A tyrosine on one strand of the target, a DUF1659 domain-containing protein from Bacillales, lay where the two chains of an antibody Fv met, with loops from both resting against it.

Target sequence: MAAFNFDSASLKISYVTGVNEQGKAIVTSKTYRNVRDNVEASVVLSVVQAIASLSRYDFLLAEKTETETVDA

Starting antibody: VH: EVQLVQSGAEVKKPGSSVKVSCKASGGTFSRHIISWVRQAPGQGLEWMGVIFIALGATNYAQKFQGRVTITADESTSTAYMELSSLRSEDTAVYYCARGFRTISALSSWGQGTLVTVSS VL: NFMLTQPHSVSESPGKTVTISCTRSSGSIGSSLVQWYQQRPGSAPTTVIYENNKRPSGVPDRFSGSIDSSSNSASLTISGLKTEDEADYYCQSFDVKDIARVFGGGTKLTVL

Folding the sequences together gives this model.
Amino acid sequence: MAAFNFDSASLKISYVTGVNEQGKAIVTSKTYRNVRDNVEASVVLSVVQAIASLSRYDFLLAEKTETETVDA
Amino acid sequence: EVQLVQSGAEVKKPGSSVKVSCKASGGTFSRHIISWVRQAPGQGLEWMGVIFIALGATNYAQKFQGRVTITADESTSTAYMELSSLRSEDTAVYYCARGFRTISALSSWGQGTLVTVSS
Amino acid sequence: NFMLTQPHSVSESPGKTVTISCTRSSGSIGSSLVQWYQQRPGSAPTTVIYENNKRPSGVPDRFSGSIDSSSNSASLTISGLKTEDEADYYCQSFDVKDIARVFGGGTKLTVL
């Protein structure tokens, strides 16, 4: 039976850091590599919110990118 | 209350690597966010990087990118910092540290590990 | 990326008040939280102020922290100075863009 196997994951966290002259949000992002398999969204959210509390920046979104291999 | 206990002092030759351990007790290890900070003799504190153990993710100061690796072993409640391609200017006391009630302050520090790099 | 600049040394007599400054080179000092650490010779640092102006349990109320946006700086103030306060003091803030801690260069406090 074919199966997907976890290979790697990364997490891109985006914050609103300002507003441009047109009133559009300025977004700054930080990518974390080597994210472990099966990290729950609730855990990600709690870490992101803790990091955001260190500054005045508003958390915008977090994106998880996962790479899997297919084996037979 | 979290306690951090580090491995003992090391003497290293230039070009080699060192791996310092930091065993945590108290609290839930997977929820720790552990930073590594070094201090050369007579110098100030210098942040090296952090591990978010719950994520398995790390972030390194640009100065150390490519030479430092921070890891954690949940089965032993131990974090590690490995610094490669050692030079004499890497001689320092290396600390692991984390916050207690908030991540803003590094309120719990290990005792420090002296690493001496000499030819 | 920014730097935090502290005076190299300060001194004052017992019973007096000393203020140690921590000036941010770029971006606003108020954009992220500031911590202060005390370090005695041969020891790991300990926290005396966190989140700009909060004291951990066990730190005397003669230690206080403040932010001054006009000079773009943070300050640690120690009143009723005691000889036991003689130590190195470091400010620390965050570069939240890179999620990195930035330490000031440190200030040696001498109590004469």

That tyrosine was Y32. Near it, a target helix presented the nonpolar V44, V47, A50, I51 and L54, while the basic K30, R36 and R56 bordered the site. Antibody residues carry the prefix H: (heavy) or L: (light), target residues have none, and numbering is sequential along each chain. All structures and outcomes here were computed, not measured.

## G to R at position L:30

The first mutant put arginine in place of L:G30, a CDR-L1 residue with no lasting target contact. The model said that this edit weakened the interface.

No reliable binding geometry emerged, so contacts could not explain the loss, though the loop may have needed glycine's backbone freedom. The starting antibody remained the parent sequence, the one on which the next edit was made.

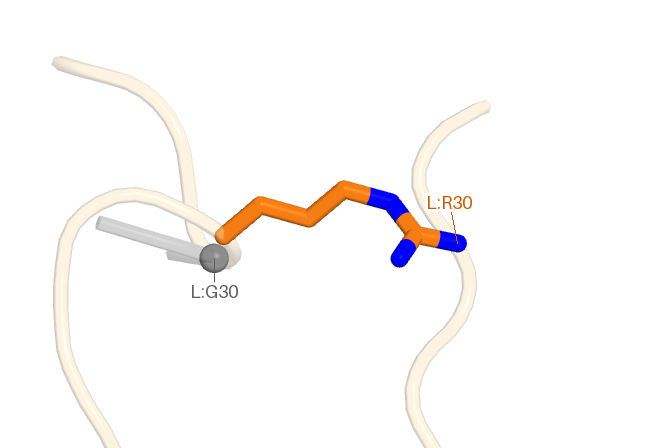
G to R at position L:30, with the old side chain gray and the new one orange; target residues, blue in close-ups, were too distant to draw here. Here and below, any dashes link polar atoms that lie close in one sampled model; the description keeps to bonds found in a majority of the models.

## F to R at position H:52

In CDR-H2, H:F52 rested against Y32, V47 and I51. With arginine there, the binder was predicted to track the parent sequence closely, and the edit was not kept.

The antibody, however, sat differently on the target, with H:R52 touching V16 and forming a salt bridge to D58. The tie therefore compared different arrangements and did not show that the original nonpolar patch accepted a charge.

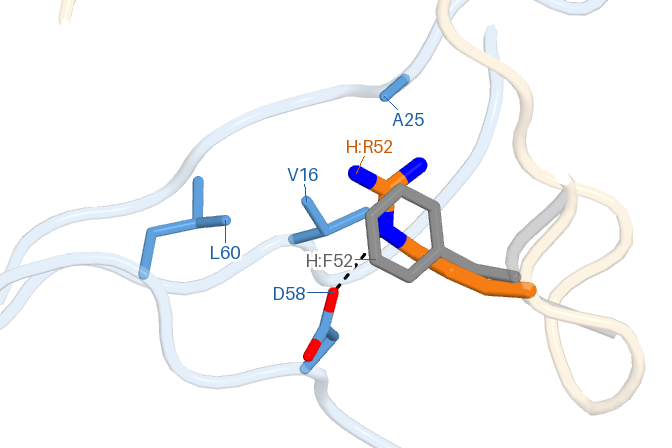
F to R at position H:52, with the old binder laid onto the new pose beside target V16, A25, D58 and L60.

## N to E at position L:52

L:N52 in CDR-L2 had no consistent partner on the target. The glutamate mutant, set against the parent sequence, was a stronger predicted binder and became the new parent.

L:E52 formed a salt bridge with R56. Longer than asparagine and negatively charged, glutamate probably supplied both the reach and the attraction needed to engage that arginine.

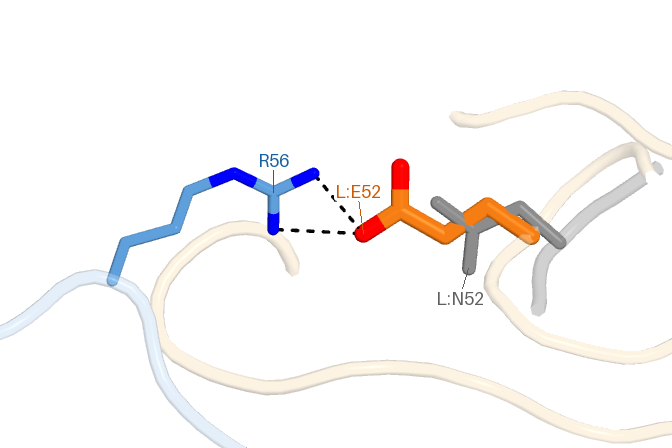
N to E at position L:52, shown with target R56.

## S to K at position L:32

Lysine next replaced L:S32, which lay against S55. Relative to the parent sequence, computed binding deteriorated sharply, and the edit was dropped.

The mutant could not be placed on the target with confidence. A long, positive side chain may have crowded the close approach of CDR-L1 or been repelled by nearby R56.

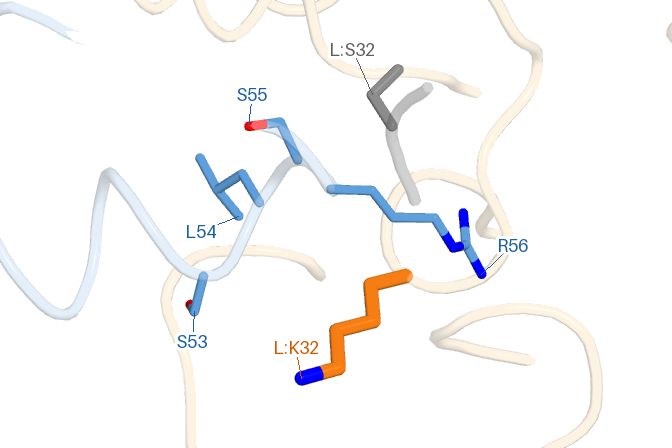
S to K at position L:32, with the mutant laid onto the earlier design's pose near target S53, L54, S55 and R56.

## N to L at position H:59

H:N59, which hydrogen-bonded to K30 and leaned on Y32, was changed to leucine. The modelled interface weakened, so asparagine stayed.

H:L59 still touched Y32, but the bond to K30 was gone. Leucine is close to asparagine in size and has no polar group, which suggested that the interaction with the lysine mattered.

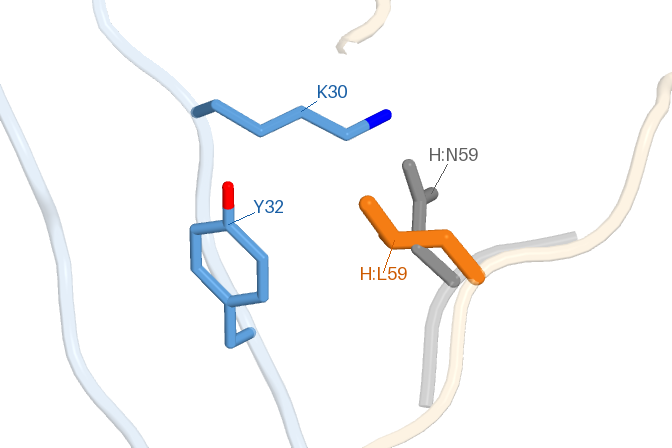
N to L at position H:59, beside target K30 and Y32.

## A to R at position H:54

H:A54 held R36 through a backbone hydrogen bond. With arginine in its place, the binder was expected to fall far short of the parent sequence, and the edit was discarded.

The prediction gave no dependable pose. One plausible reason was that a bulky cation beside the positive R36 disturbed the short-range backbone contact.

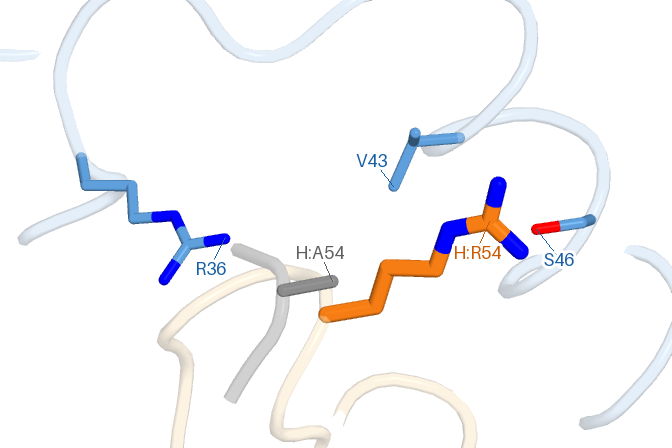
A to R at position H:54, with target R36, V43 and S46.

## E to S at position L:52

This edit exchanged L:E52, the salt-bridge partner of R56, for serine. The mutant was a weaker predicted binder than the parent sequence, which kept its glutamate.

Its placement was uncertain. Still, neutral serine and neutral asparagine had both fared worse than glutamate, consistent with a benefit from a negative charge that reached R56.

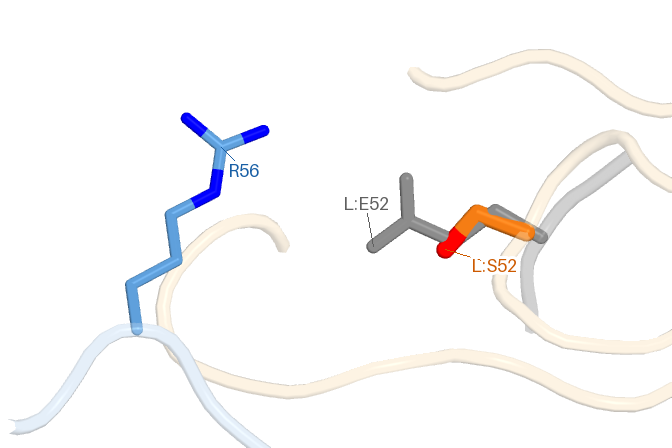
E to S at position L:52, near target R56.

## F to Y at position H:52

Tyrosine added a hydroxyl to the H:F52 ring that lay on Y32, V47 and I51. Predicted binding persisted about unchanged, and the parent sequence retained phenylalanine.

H:Y52 touched the same residues. Elsewhere, L:I99 gained contact with Y15 while L:S32 lost contact with S55. The ring apparently did the work in this pose, with no clear gain from the hydroxyl.

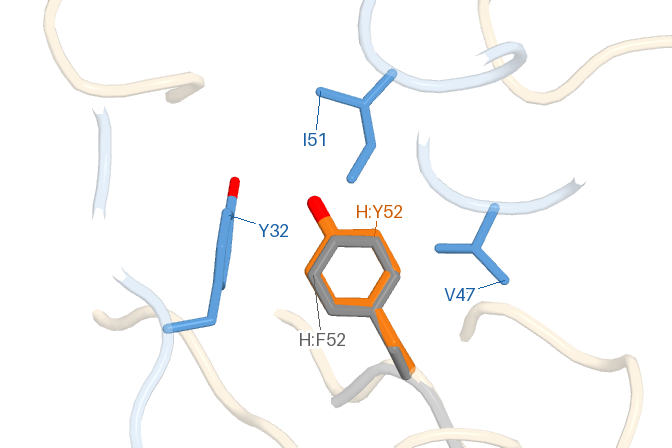
F to Y at position H:52, among target Y32, V47 and I51.

## I to R at position H:53

H:I53 only grazed R36 before it was changed to arginine. According to the model, the edit weakened the interface, and it was left behind.

H:R53 made a backbone hydrogen bond to R36, and L:I99 picked up Y15. These gains did not explain the decline, although repulsion between the arginines may have outweighed them.

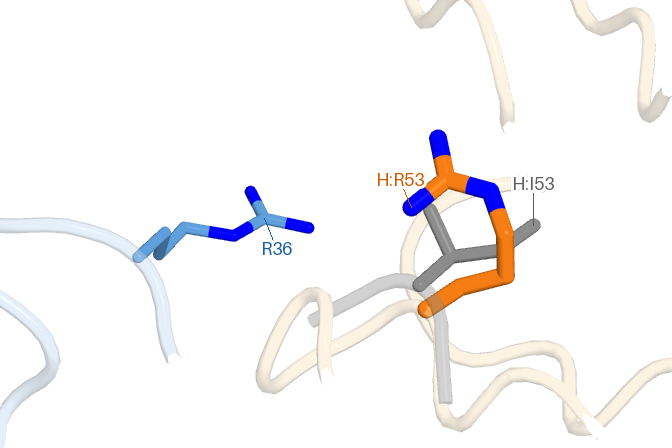
I to R at position H:53, next to target R36.

## V to I at position L:96

In CDR-L3, L:V96 touched S55 and Y57 and made a backbone hydrogen bond to Y15. With isoleucine there, the binder was expected to roughly match the parent sequence, so valine remained.

L:I96 reached L54 as well as S55 and Y57, but the bond to Y15 disappeared, as did a salt bridge between H:E74 and R36. The gains and losses seemed to cancel.

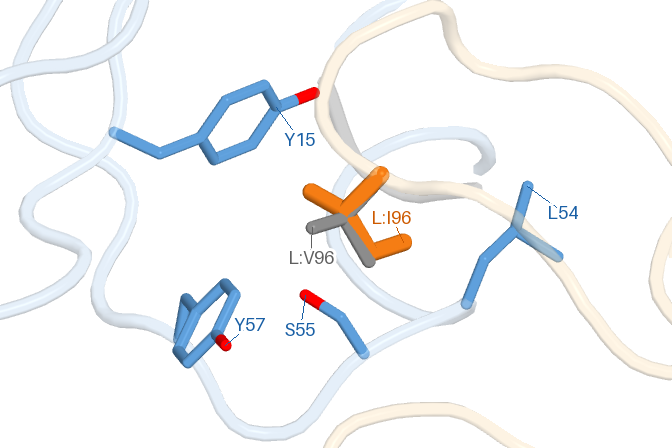
V to I at position L:96, with target Y15, L54, S55 and Y57.

## N to D at position H:59

H:N59, still bonded to K30 and resting on Y32, was now changed to aspartate. Set against the parent sequence, this mutant was a stronger binder in the model, and the edit was carried forward.

H:D59 lay against both residues and formed a salt bridge with K30. H:T58 gained a backbone-to-backbone hydrogen bond with R33, and L:I99 met Y15, while L:S32 left S55. Aspartate above asparagine above leucine was an order that fitted their ability to pair with a lysine.

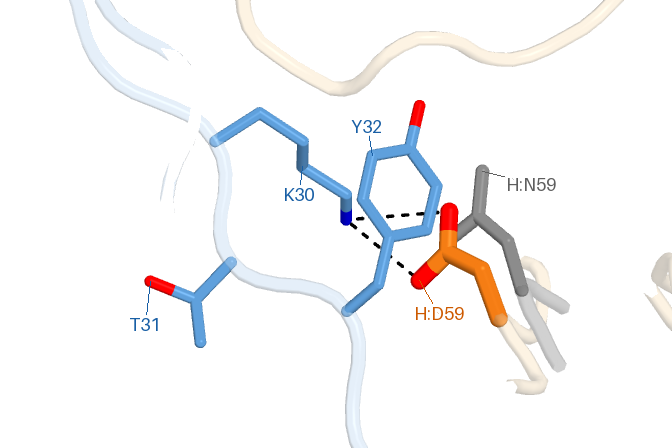
N to D at position H:59, alongside target K30, T31 and Y32.

## L to G at position H:55

Glycine replaced H:L55, whose side chain nestled against V43, V44 and V47 while its backbone hydrogen-bonded to that of R36. Modelled binding fell steeply relative to the parent sequence, and leucine was retained.

No convincing pose was found. Removing the side chain probably left the valines uncovered, and the added flexibility may have loosened the backbone pairing.

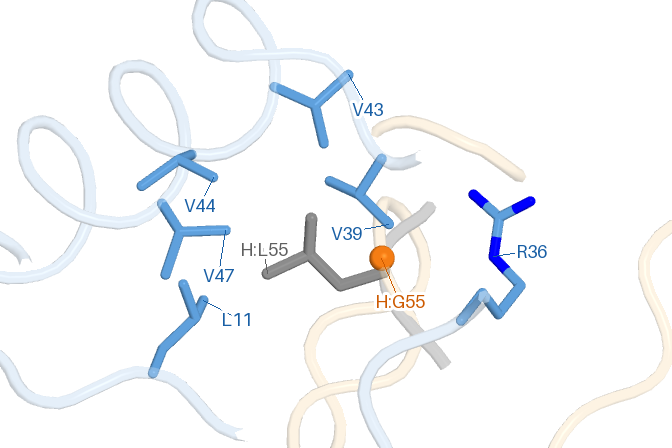
L to G at position H:55, amid target L11, R36, V39, V43, V44 and V47.

## I to Q at position L:99

L:I99, in contact with Y15, K30, Y32 and I51, was changed to glutamine. The model indicated a stronger interface, and the mutant became the parent sequence.

L:Q99 gave up I51 but stayed against K30 and Y32 and hydrogen-bonded to Y15 and Y32. Tyrosines offer polar hydroxyls as well as rings, and an amide could likely use them as isoleucine could not.

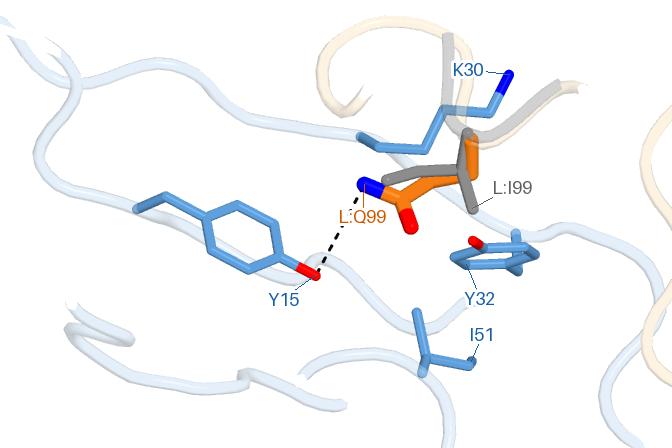
I to Q at position L:99, with target Y15, K30, Y32 and I51.

## L to W at position H:55

In this parent sequence, H:L55 touched V39, V43, V44 and V47 and kept its backbone bond with R36. With tryptophan there, the binder was predicted to underperform by a wide margin, and the edit was rejected.

The mutant had no trustworthy pose, perhaps because the large ring overfilled the space. Together with the glycine result, this suggested a pocket suited to something about the size of leucine.

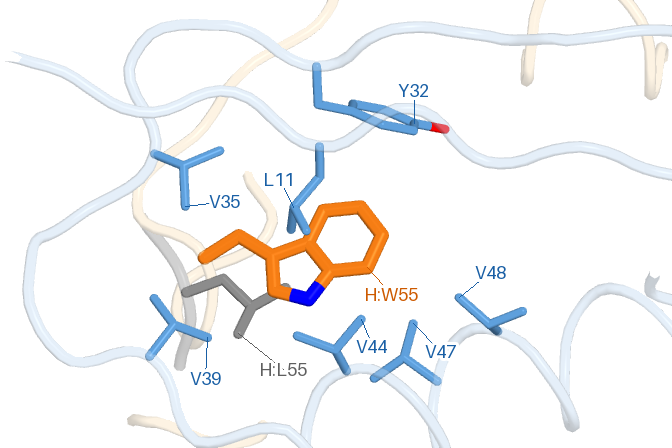
L to W at position H:55, surrounded by target L11, Y32, V35, V39, V44, V47 and V48.

## S to G at position H:104

H:S104 in CDR-H3 made only glancing contact with L54. The glycine mutant was a much weaker predicted binder than the parent sequence and was not adopted.

H:G104 formed a backbone hydrogen bond to S53, but H:L55 lost V39 and V43, and H:G56 lost its backbone bond to N34. A more flexible CDR-H3 may have shifted the antibody at the expense of CDR-H2.

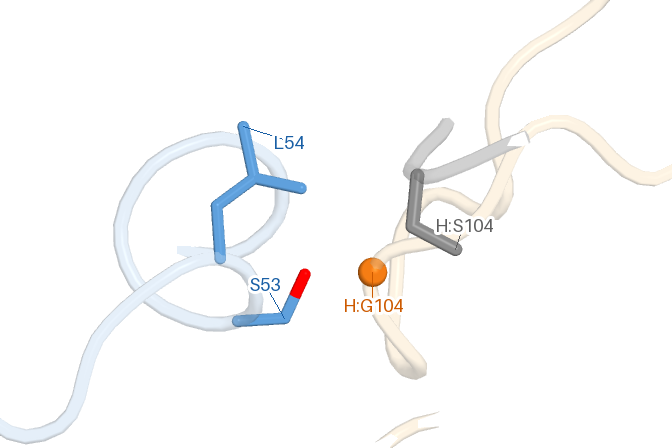
S to G at position H:104, beside target S53 and L54.

## The resulting design

The best design combined N to E at position L:52, N to D at position H:59 and I to Q at position L:99. Its predicted binding was far better than that of the starting antibody, and its interface was modelled with confidence.

Final antibody: VH: EVQLVQSGAEVKKPGSSVKVSCKASGGTFSRHIISWVRQAPGQGLEWMGVIFIALGATDYAQKFQGRVTITADESTSTAYMELSSLRSEDTAVYYCARGFRTISALSSWGQGTLVTVSS VL: NFMLTQPHSVSESPGKTVTISCTRSSGSIGSSLVQWYQQRPGSAPTTVIYEENKRPSGVPDRFSGSIDSSSNSASLTISGLKTEDEADYYCQSFDVKDQARVFGGGTKLTVL

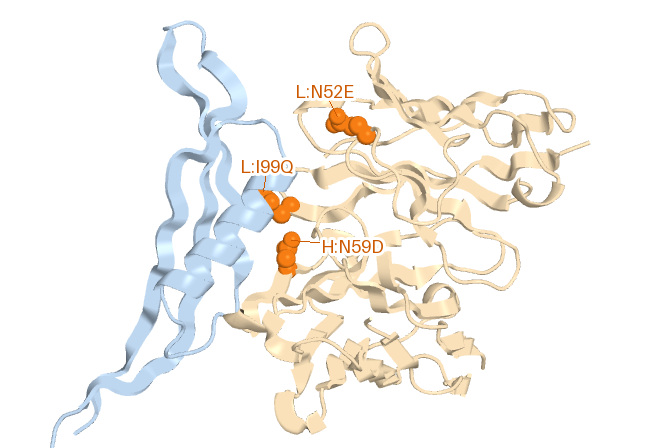
The whole final complex, with the target pale blue, the binder pale orange and the side chains that differ from the start as orange spheres.

The predictions favored a nonpolar core against the target helix: a medium-sized leucine at H:55 among the valines, and an aromatic ring at H:52 on Y32, V47 and I51. H:I103, L:L33 and L:F94 covered L54, though they were never edited. Backbone hydrogen bonds tied CDR-H2 to R33, N34 and R36, and CDR-L1 to L54 and R56.

Around that core, they favored matched polar partners: glutamate at L:52 for R56, aspartate at H:59 for K30, and glutamine at L:99 for Y15 and Y32. They disfavored long, positive side chains at L:30, L:32, H:53 and H:54, a much smaller or larger residue at H:55, and glycine in place of serine at H:104.